# A nanobody against an Acidobacteriota cupin protein

The nanobody covers a mixed surface on its target, a cupin domain-containing protein from Acidobacteriota. Strands carrying both charged and nonpolar side chains lie beside proline-rich loops and the target's C-terminal tail. Every structure here is predicted, and each verdict on binding comes from computation on those structures rather than from measurement.

Target sequence: MNLYNWTEIPEEQLNPMISRQMIHTETMTVARLRLRKGALVPLHNHINEQISMVERGKLRFVIAGEERIVTGGQIVAIPANAPHLVEALEESLATDLFSPIREDWIRGDDAYLRAPVNLP

Starting nanobody: QVQLQESGGGLVAAGGSLRLSCAASGNTFSIIVVGWYRQAPGKERELVASIYRSGTTNYADSVKGRFTISRDNAKNTVYLAMASLKPEDTAVYYCAAYVRTGDGDDLEKSRITDYWGQGTQVTVSS

Predicted structure:
């Protein structure tokens, strides 16, 4: 029951540039995100504290107005309720941890990830 | 460089409405998203609403259905229409523009920099 294999977890294409796999436990959500170069997670916030672990690629994180470039092997902590956006500078794979559980994702309240965002 | 100027704040009774304006000048075509933030005394600044260059919008749960963010590209102005105001909406409201700078053709040579307005006070009386 408590062993998961990413190859068995459904991968959901949120928009043409971003896909998500997710696992929910009692208190945490674990997500795997694949981002094509140029993908944008739009500016948003959520009640969940977040850890983003970049496994490969290069992601620009803008958190509370501060920009950081994060590459493979690096970990970013995003405080609860902190506004943030993420842009993929290269094709990237990241594992995100959230606490508490992403109840909004469970109920399907994730439209902000599905709407296309045009960049200049 | 981008400069932002907020206006439209003031005192309003509970249940009332206000419309805030955020006028942008300078290199405005490089703006990728504008966010409205608010900060009440003793609280952290929170994102209230955002609007992308594409017109896509996002709202904090606390304001959904009551606030509307919109844009007039001809005036380089973003608006926050606030309806059904509550005392807990009392805060200083700031607009922020997230701007791509550097070489726009090469994402790795570009940066995203934020510019902020001075803030405008909204006070909702009970």
């Amino acid at each position: 029951m408590n062993l998961y294999n990413w190859t068995e977890i459904p991968e959901e294409q949120l928009n043409p540039m971003i896909s998500r796999q997710m696992i929910h436990t009692e208190t945490m959500t674990v997500a795997r995100l694949r981002l094509r170069k140029g993908a944008l997670v739009p500016l948003h916030n959520h009640i969940n504290e977040q850890i983003s672990m970049v496994e490969r690629g290069k992601l620009r994180f803008v958190i509370a107005g501060e920009e950081r470039i994060v590459t493979g092997g690096q970990i970013v902590a995003i405080p609860a309720n902190a506004p943030h956006l993420v842009e993929a500078l290269e094709e990237s794979l990241a594992t995100d941890l959230f606490s508490p559980i992403r109840e909004d994702w469970i109920r399907g309240d994730d439209a902000y990830l599905r709407a296309p965002v045009n960049l200049p | 460089q981008v400069q932002l100027q907020e206006s439209g704040g003031g005192l309003v009774a509970a249940g009332g409405s206000l419309r805030l304006s955020c006028a942008a000048s300078g290199n405005t075509f490089s703006i990728i998203v504008v966010g409205w933030y608010r900060q009440a005394p003793g609280k952290e600044r929170e994102l209230v609403a955002s609007i992308y260059r594409s017109g896509t919008t996002n709202y904090a749960d606390s304001v959904k259905g009551r606030f509307t963010i919109s844009r007039d590209n001809a005036k380089n102005t973003v608006y926050l229409a606030m309806a059904s105001l509550k005392p807990e909406d009392t805060a200083v409201y700031y607009c922020a523009a997230y701007v791509r700078t550097g070489d726009g053709d090469d994402l790795e040579k570009s940066r995203i920099t934020d510019y902020w307005g001075q803030g405008t006070q909204v006070t909702v009386s009970s």

Numbering runs sequentially along each chain, not by an antibody scheme. Mutations are always in the binder, and each candidate is compared with the parent sequence, the best design up to that point.

## 1. Phe29Ser

Phe29Ser, in CDR1, gives a better predicted binder. The phenylalanine has no stable contact, while the serine just grazes target Pro120, and binder Thr56 gains packing against target Val117. Removing an unused hydrophobic ring may help the loop settle, though the contacts say little. Ser29 enters the parent sequence.

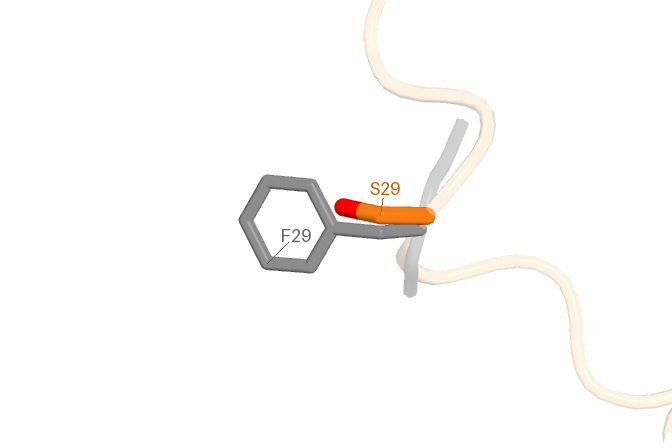
Phe29Ser, with no target residue near enough to draw; close-ups show the old side chain in gray, the new one in orange and target residues in blue. These views use one predicted model apiece and draw its polar contacts as dashes; the text goes by what most predictions agree on, which may be fewer bonds.

## 2. Ser29Gly and Asn58His

With Ser29Gly in CDR1 and Asn58His in CDR2, the candidate ranks lower. Glycine gives up the faint contact with target Pro120, while histidine lies against target Tyr112 as asparagine does. Binder Arg100 gains a hydrogen bond to the Pro120 backbone, but binder Tyr52 loses target Leu40. Either mutation could be responsible, and neither is kept.

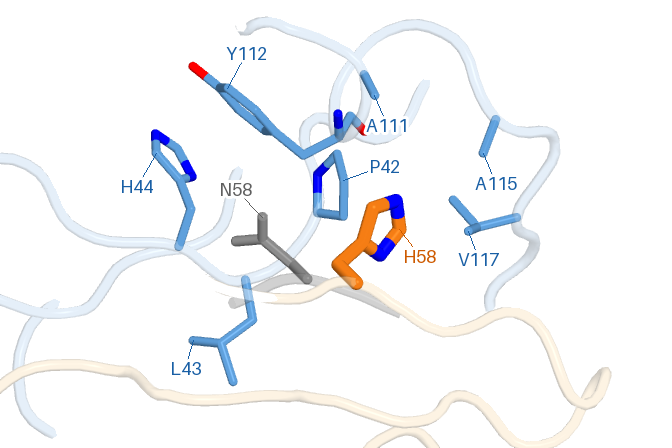
Asn58His among target residues including Leu43, His44 and Tyr112.

## 3. Ser110Glu

The predicted effect of Ser110Glu, in CDR3, is negative. Both residues hydrogen-bond to target Arg60 through their backbone, and the added carboxylate forms no salt bridge with it. Binder Thr56 also loses its packing on target Ala115. A nearby opposite charge does not guarantee an ion pair, and serine stays.

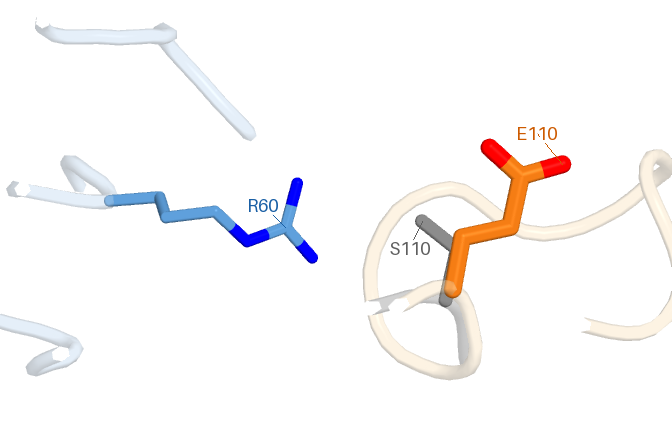
Ser110Glu beside target Arg60.

## 4. Ile32Val

Ile32Val, in CDR1, is predicted to bind worse. Isoleucine rests on Leu119 and Pro120 at the tip of the target's tail, whereas valine, one carbon smaller, holds neither. Binder Tyr52 picks up target Leu43, but the lost nonpolar reach probably matters more. The parent sequence keeps Ile32.

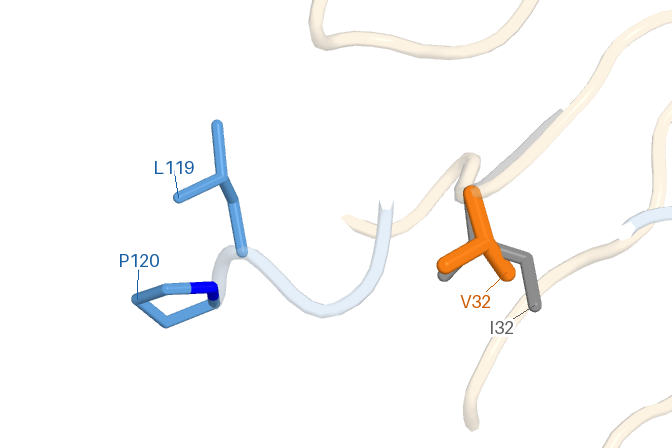
Ile32Val with target Leu119 and Pro120.

## 5. Ile112Val

Ile112Val, in CDR3, makes a poorer predicted binder. Like isoleucine, valine packs against target Arg60 and Val62 and hydrogen-bonds through its backbone to target Glu67. Binder Ser110 even adds a hydrogen bond to Arg60. These contacts do not explain the drop, although valine may fill the space less completely. The mutation is set aside.

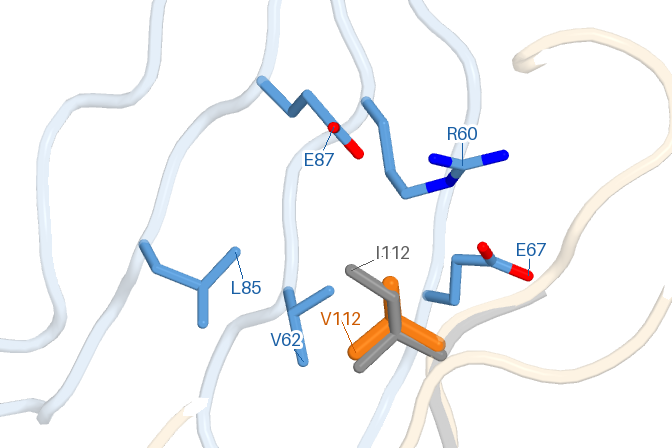
Ile112Val with target Arg60, Val62, Glu67, Leu85 and Glu87.

## 6. Ile112Gly

The modelled interface deteriorates sharply with Ile112Gly. Packing on target Arg60 and Val62 disappears, along with the backbone hydrogen bond to Glu67, and the nanobody adopts a different pose. This suggests that the isoleucine side chain anchors CDR3 on the target's strands, where glycine offers no bulk and more flexibility. Isoleucine remains.

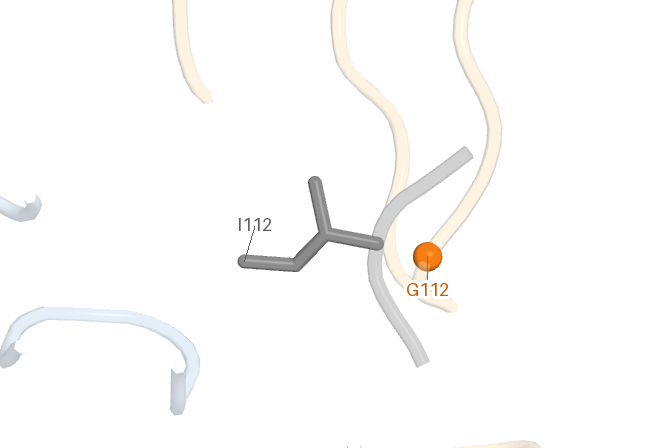
Ile112Gly, with the old binder laid onto the new pose and no target residue near enough to draw.

## 7. Leu107Tyr and Ile112Tyr

Two CDR3 mutations, Leu107Tyr and Ile112Tyr, together rank far lower. In the parent sequence, the backbone of binder Leu107 bonds to target Arg60, and Ile112 sits against Arg60 and Val62. The candidate cannot be placed reliably, so its contacts are unknown. A bulky ring may fit poorly at either position, and both mutations are dropped.

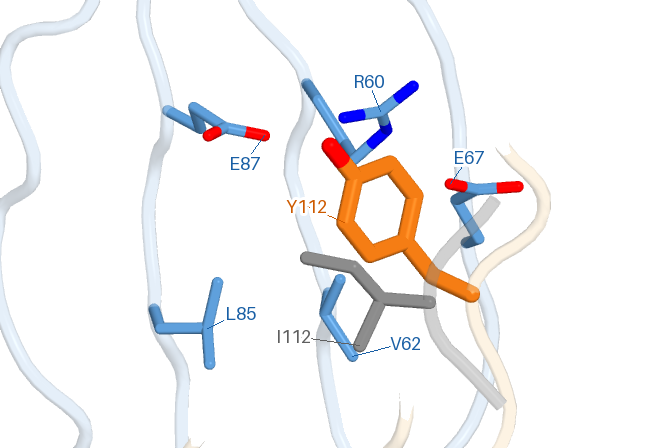
Ile112Tyr, laid onto the earlier design's pose, near target Arg60, Val62 and Glu67.

## 8. Thr101Ser and Asp114Met

The modelled interface improves with Thr101Ser and Asp114Met, both in CDR3. Neither residue at position 101 has a lasting target contact. Aspartate only brushes target Gly65, while methionine packs against it, plausibly because a flexible nonpolar chain lies well on exposed backbone. Binder Tyr98 also gains target Leu85, and Ser110 adds a hydrogen bond to Arg60. The mutations are not tested separately, and both join the parent sequence.

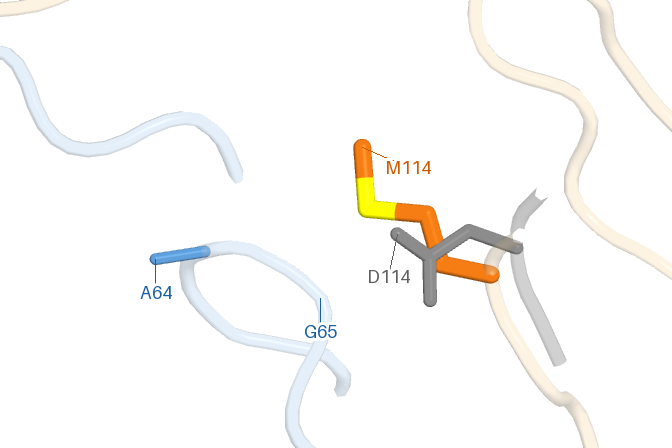
Asp114Met beside target Ala64 and Gly65.

## 9. Arg100Met

Arg100Met, in CDR3, is predicted to bind much worse. Arginine forms a salt bridge with target Glu87, despite lying near the positive Arg60. Methionine packs on target Pro120 but cannot pair with the acid, and binder Ile112 loses its backbone hydrogen bond to Glu67. The salt bridge appears to outweigh any repulsion and may help position the loop. Arg100 is retained.

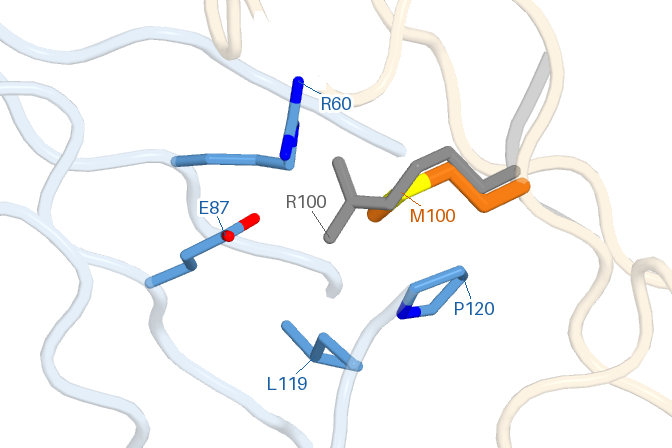
Arg100Met with target Arg60, Glu87, Leu119 and Pro120.

## 10. Ile112Asp

Ile112Asp has a strongly negative predicted effect. No dependable pose emerges to compare with the packing of isoleucine on target Arg60 and Val62. Although Arg60 is positive, a carboxylate here would also face nonpolar Val62 and lie near target Glu67 and Glu87. The site seems to favor hydrophobic fit over charge pairing, and the parent sequence is unchanged.

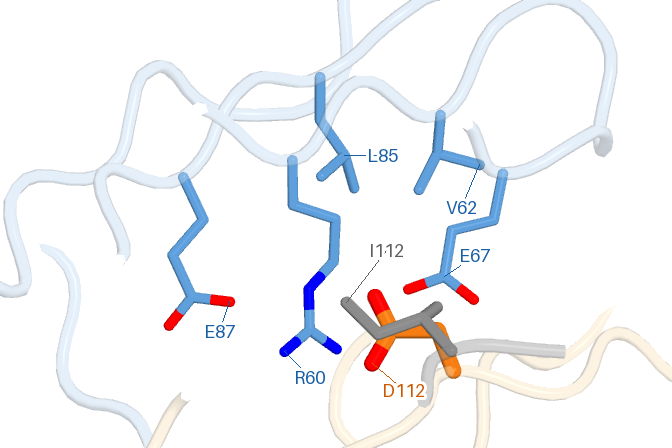
Ile112Asp with target Arg60, Val62, Glu67, Leu85 and Glu87.

## 11. Asn58Phe and Arg111Tyr

Combining Asn58Phe in CDR2 with Arg111Tyr in CDR3 yields a better predicted binder. In the current parent sequence, Asn58 hydrogen-bonds to the backbone of target Leu43. Phenylalanine instead spreads across target His44, Asn45 and Tyr112. Tyr111 gives up the arginine's salt bridge with target Glu67 and only skims that residue and Arg60.

Elsewhere, the backbone of binder Leu47 bonds to target Asn45, Arg100 packs on Pro120 and Leu107 reaches Leu89, while Ser110 loses its extra bond to Arg60. The broad aromatic contact is a plausible source of the gain, but neither mutation is isolated. Both are carried forward.

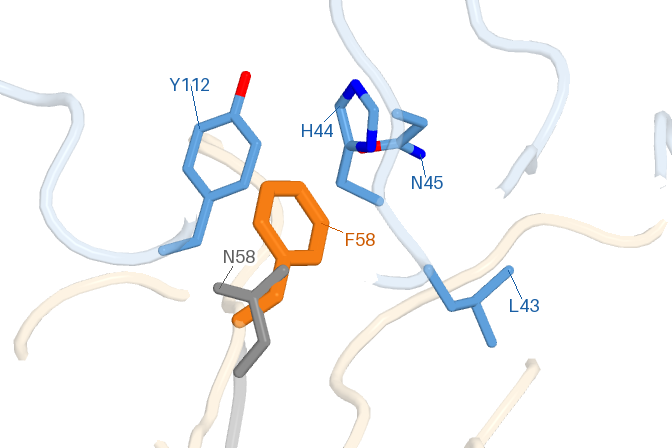
Asn58Phe with target Leu43, His44, Asn45 and Tyr112.

## 12. Phe58Leu and Tyr111His

Phe58Leu with Tyr111His ranks lower. Leucine keeps target Tyr112 and touches Pro42, but leaves His44 and Asn45. His111 gains a hydrogen bond to target Glu67, and Ser110 regains one to Arg60. However, binder Leu47 loses its bond to Asn45, and Ser50 loses both packing and hydrogen bonding with target Leu43. The weaker hold on this target loop may outweigh the polar gains, and neither mutation is adopted.

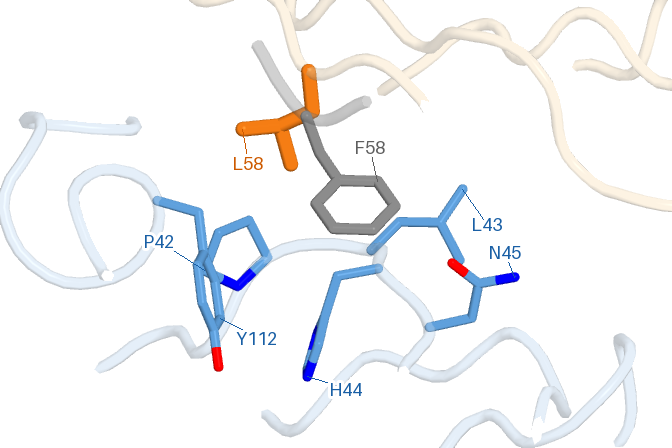
Phe58Leu with target Pro42, Leu43, His44, Asn45 and Tyr112.

## 13. Tyr52Phe and Ile112Leu

The candidate carrying Tyr52Phe in CDR2 and Ile112Leu in CDR3 is predicted to bind worse. Phenylalanine preserves packing on target Leu40, Pro42 and Val117 and adds Leu43, but lacks the hydroxyl that bonds to the Leu43 backbone. Leucine keeps the Arg60 and Glu67 contacts, yet its different branching misses Val62. Either loss could account for the result, so Tyr52 and Ile112 both stay.

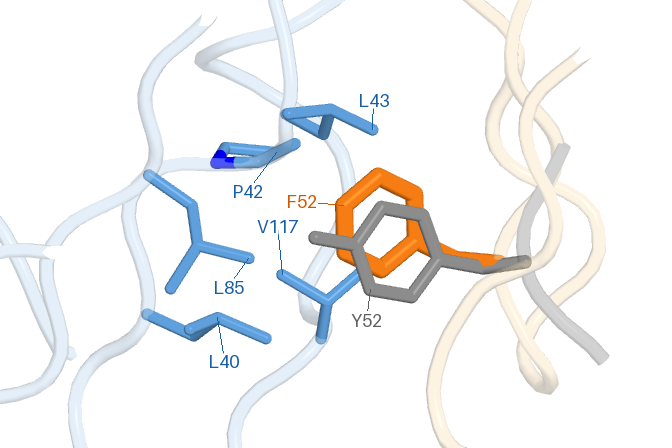
Tyr52Phe with target Leu40, Pro42, Leu43, Leu85 and Val117.

## 14. Thr56Asn and Phe58Tyr

Thr56Asn and Phe58Tyr, both in CDR2, produce a poorer predicted binder. Asparagine still packs on target Ala115 and Val117, but the hydrogen bond moves from the Pro116 backbone to that of Ala115. Tyrosine keeps target His44 and Tyr112 and replaces packing on Asn45 with hydrogen bonding. Binder Leu47 loses its own bond to Asn45, while Arg100 and Leu107 lose Pro120 and Leu89, respectively. The new polar contacts may shift the binder's seating, and the pair is not kept.

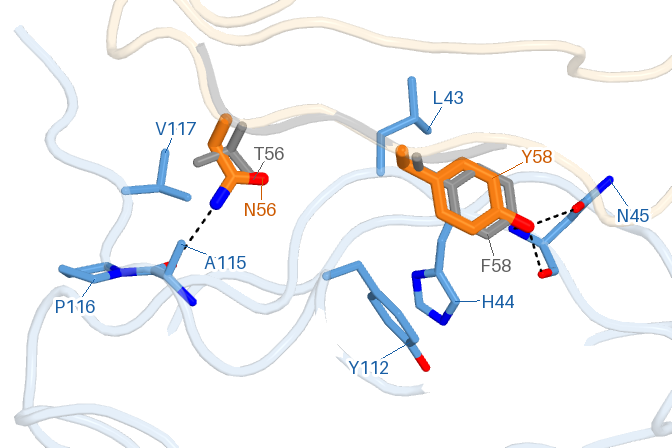
Phe58Tyr and Thr56Asn near target His44, Asn45, Tyr112, Ala115, Pro116 and Val117.

## 15. Ser110Val and Tyr111Phe

With Ser110Val and Tyr111Phe in CDR3, the modelled interface deteriorates. Valine preserves the backbone bond to target Arg60, and phenylalanine, like tyrosine, only grazes Arg60 and Glu67. Binder Arg100 moves from target Pro120 to Leu119, Ile32 gains Leu119, and Leu107 gains Lys37. The contacts offer no clear cause, though removing two hydroxyls beside charged residues may be unfavorable. The parent sequence stands.

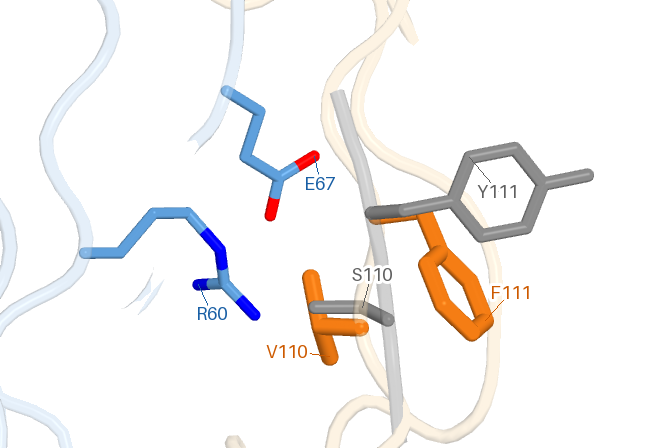
Ser110Val and Tyr111Phe beside target Arg60 and Glu67.

## The best design

Candidate 11 is the best overall, carrying Phe29Ser, Asn58Phe, Thr101Ser, Arg111Tyr and Asp114Met. It is predicted to bind far better than the starting nanobody, and its interface is modelled with confidence.

Final sequence: QVQLQESGGGLVAAGGSLRLSCAASGNTSSIIVVGWYRQAPGKERELVASIYRSGTTFYADSVKGRFTISRDNAKNTVYLAMASLKPEDTAVYYCAAYVRSGDGDDLEKSYITMYWGQGTQVTVSS

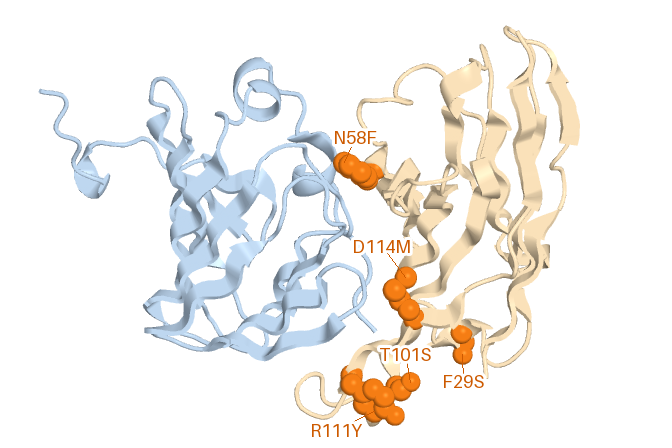
The whole final complex, with the target in pale blue, the binder in pale orange and side chains that differ from the start as orange spheres.

## What this target wants

On the target's strands, the predictions favor isoleucine at binder position 112, against Arg60 and Val62, and arginine at position 100, paired with Glu87. Binder Tyr98 covers target Leu43, Val62 and Leu85, while binder Glu108 pairs with target Lys58, though neither is varied here.

Along the target's loops and tail, the predictions favor Ile32 for its reach to Pro120. They also favor designs in which binder Tyr52 and Thr56 combine packing with hydrogen bonds to target backbone, Phe58 covers His44, Asn45 and Tyr112, and Met114 lies on Gly65. Support for those four comes only from paired mutations. Serine is preferred to phenylalanine at position 29 and to glutamate at 110.

The predictions argue against shortening Ile32, exchanging Arg100 for methionine, or making binder position 112 smaller or acidic; candidates with leucine or tyrosine there also rank lower. An added hydrogen bond is not enough to justify a mutation when the existing packing suffers.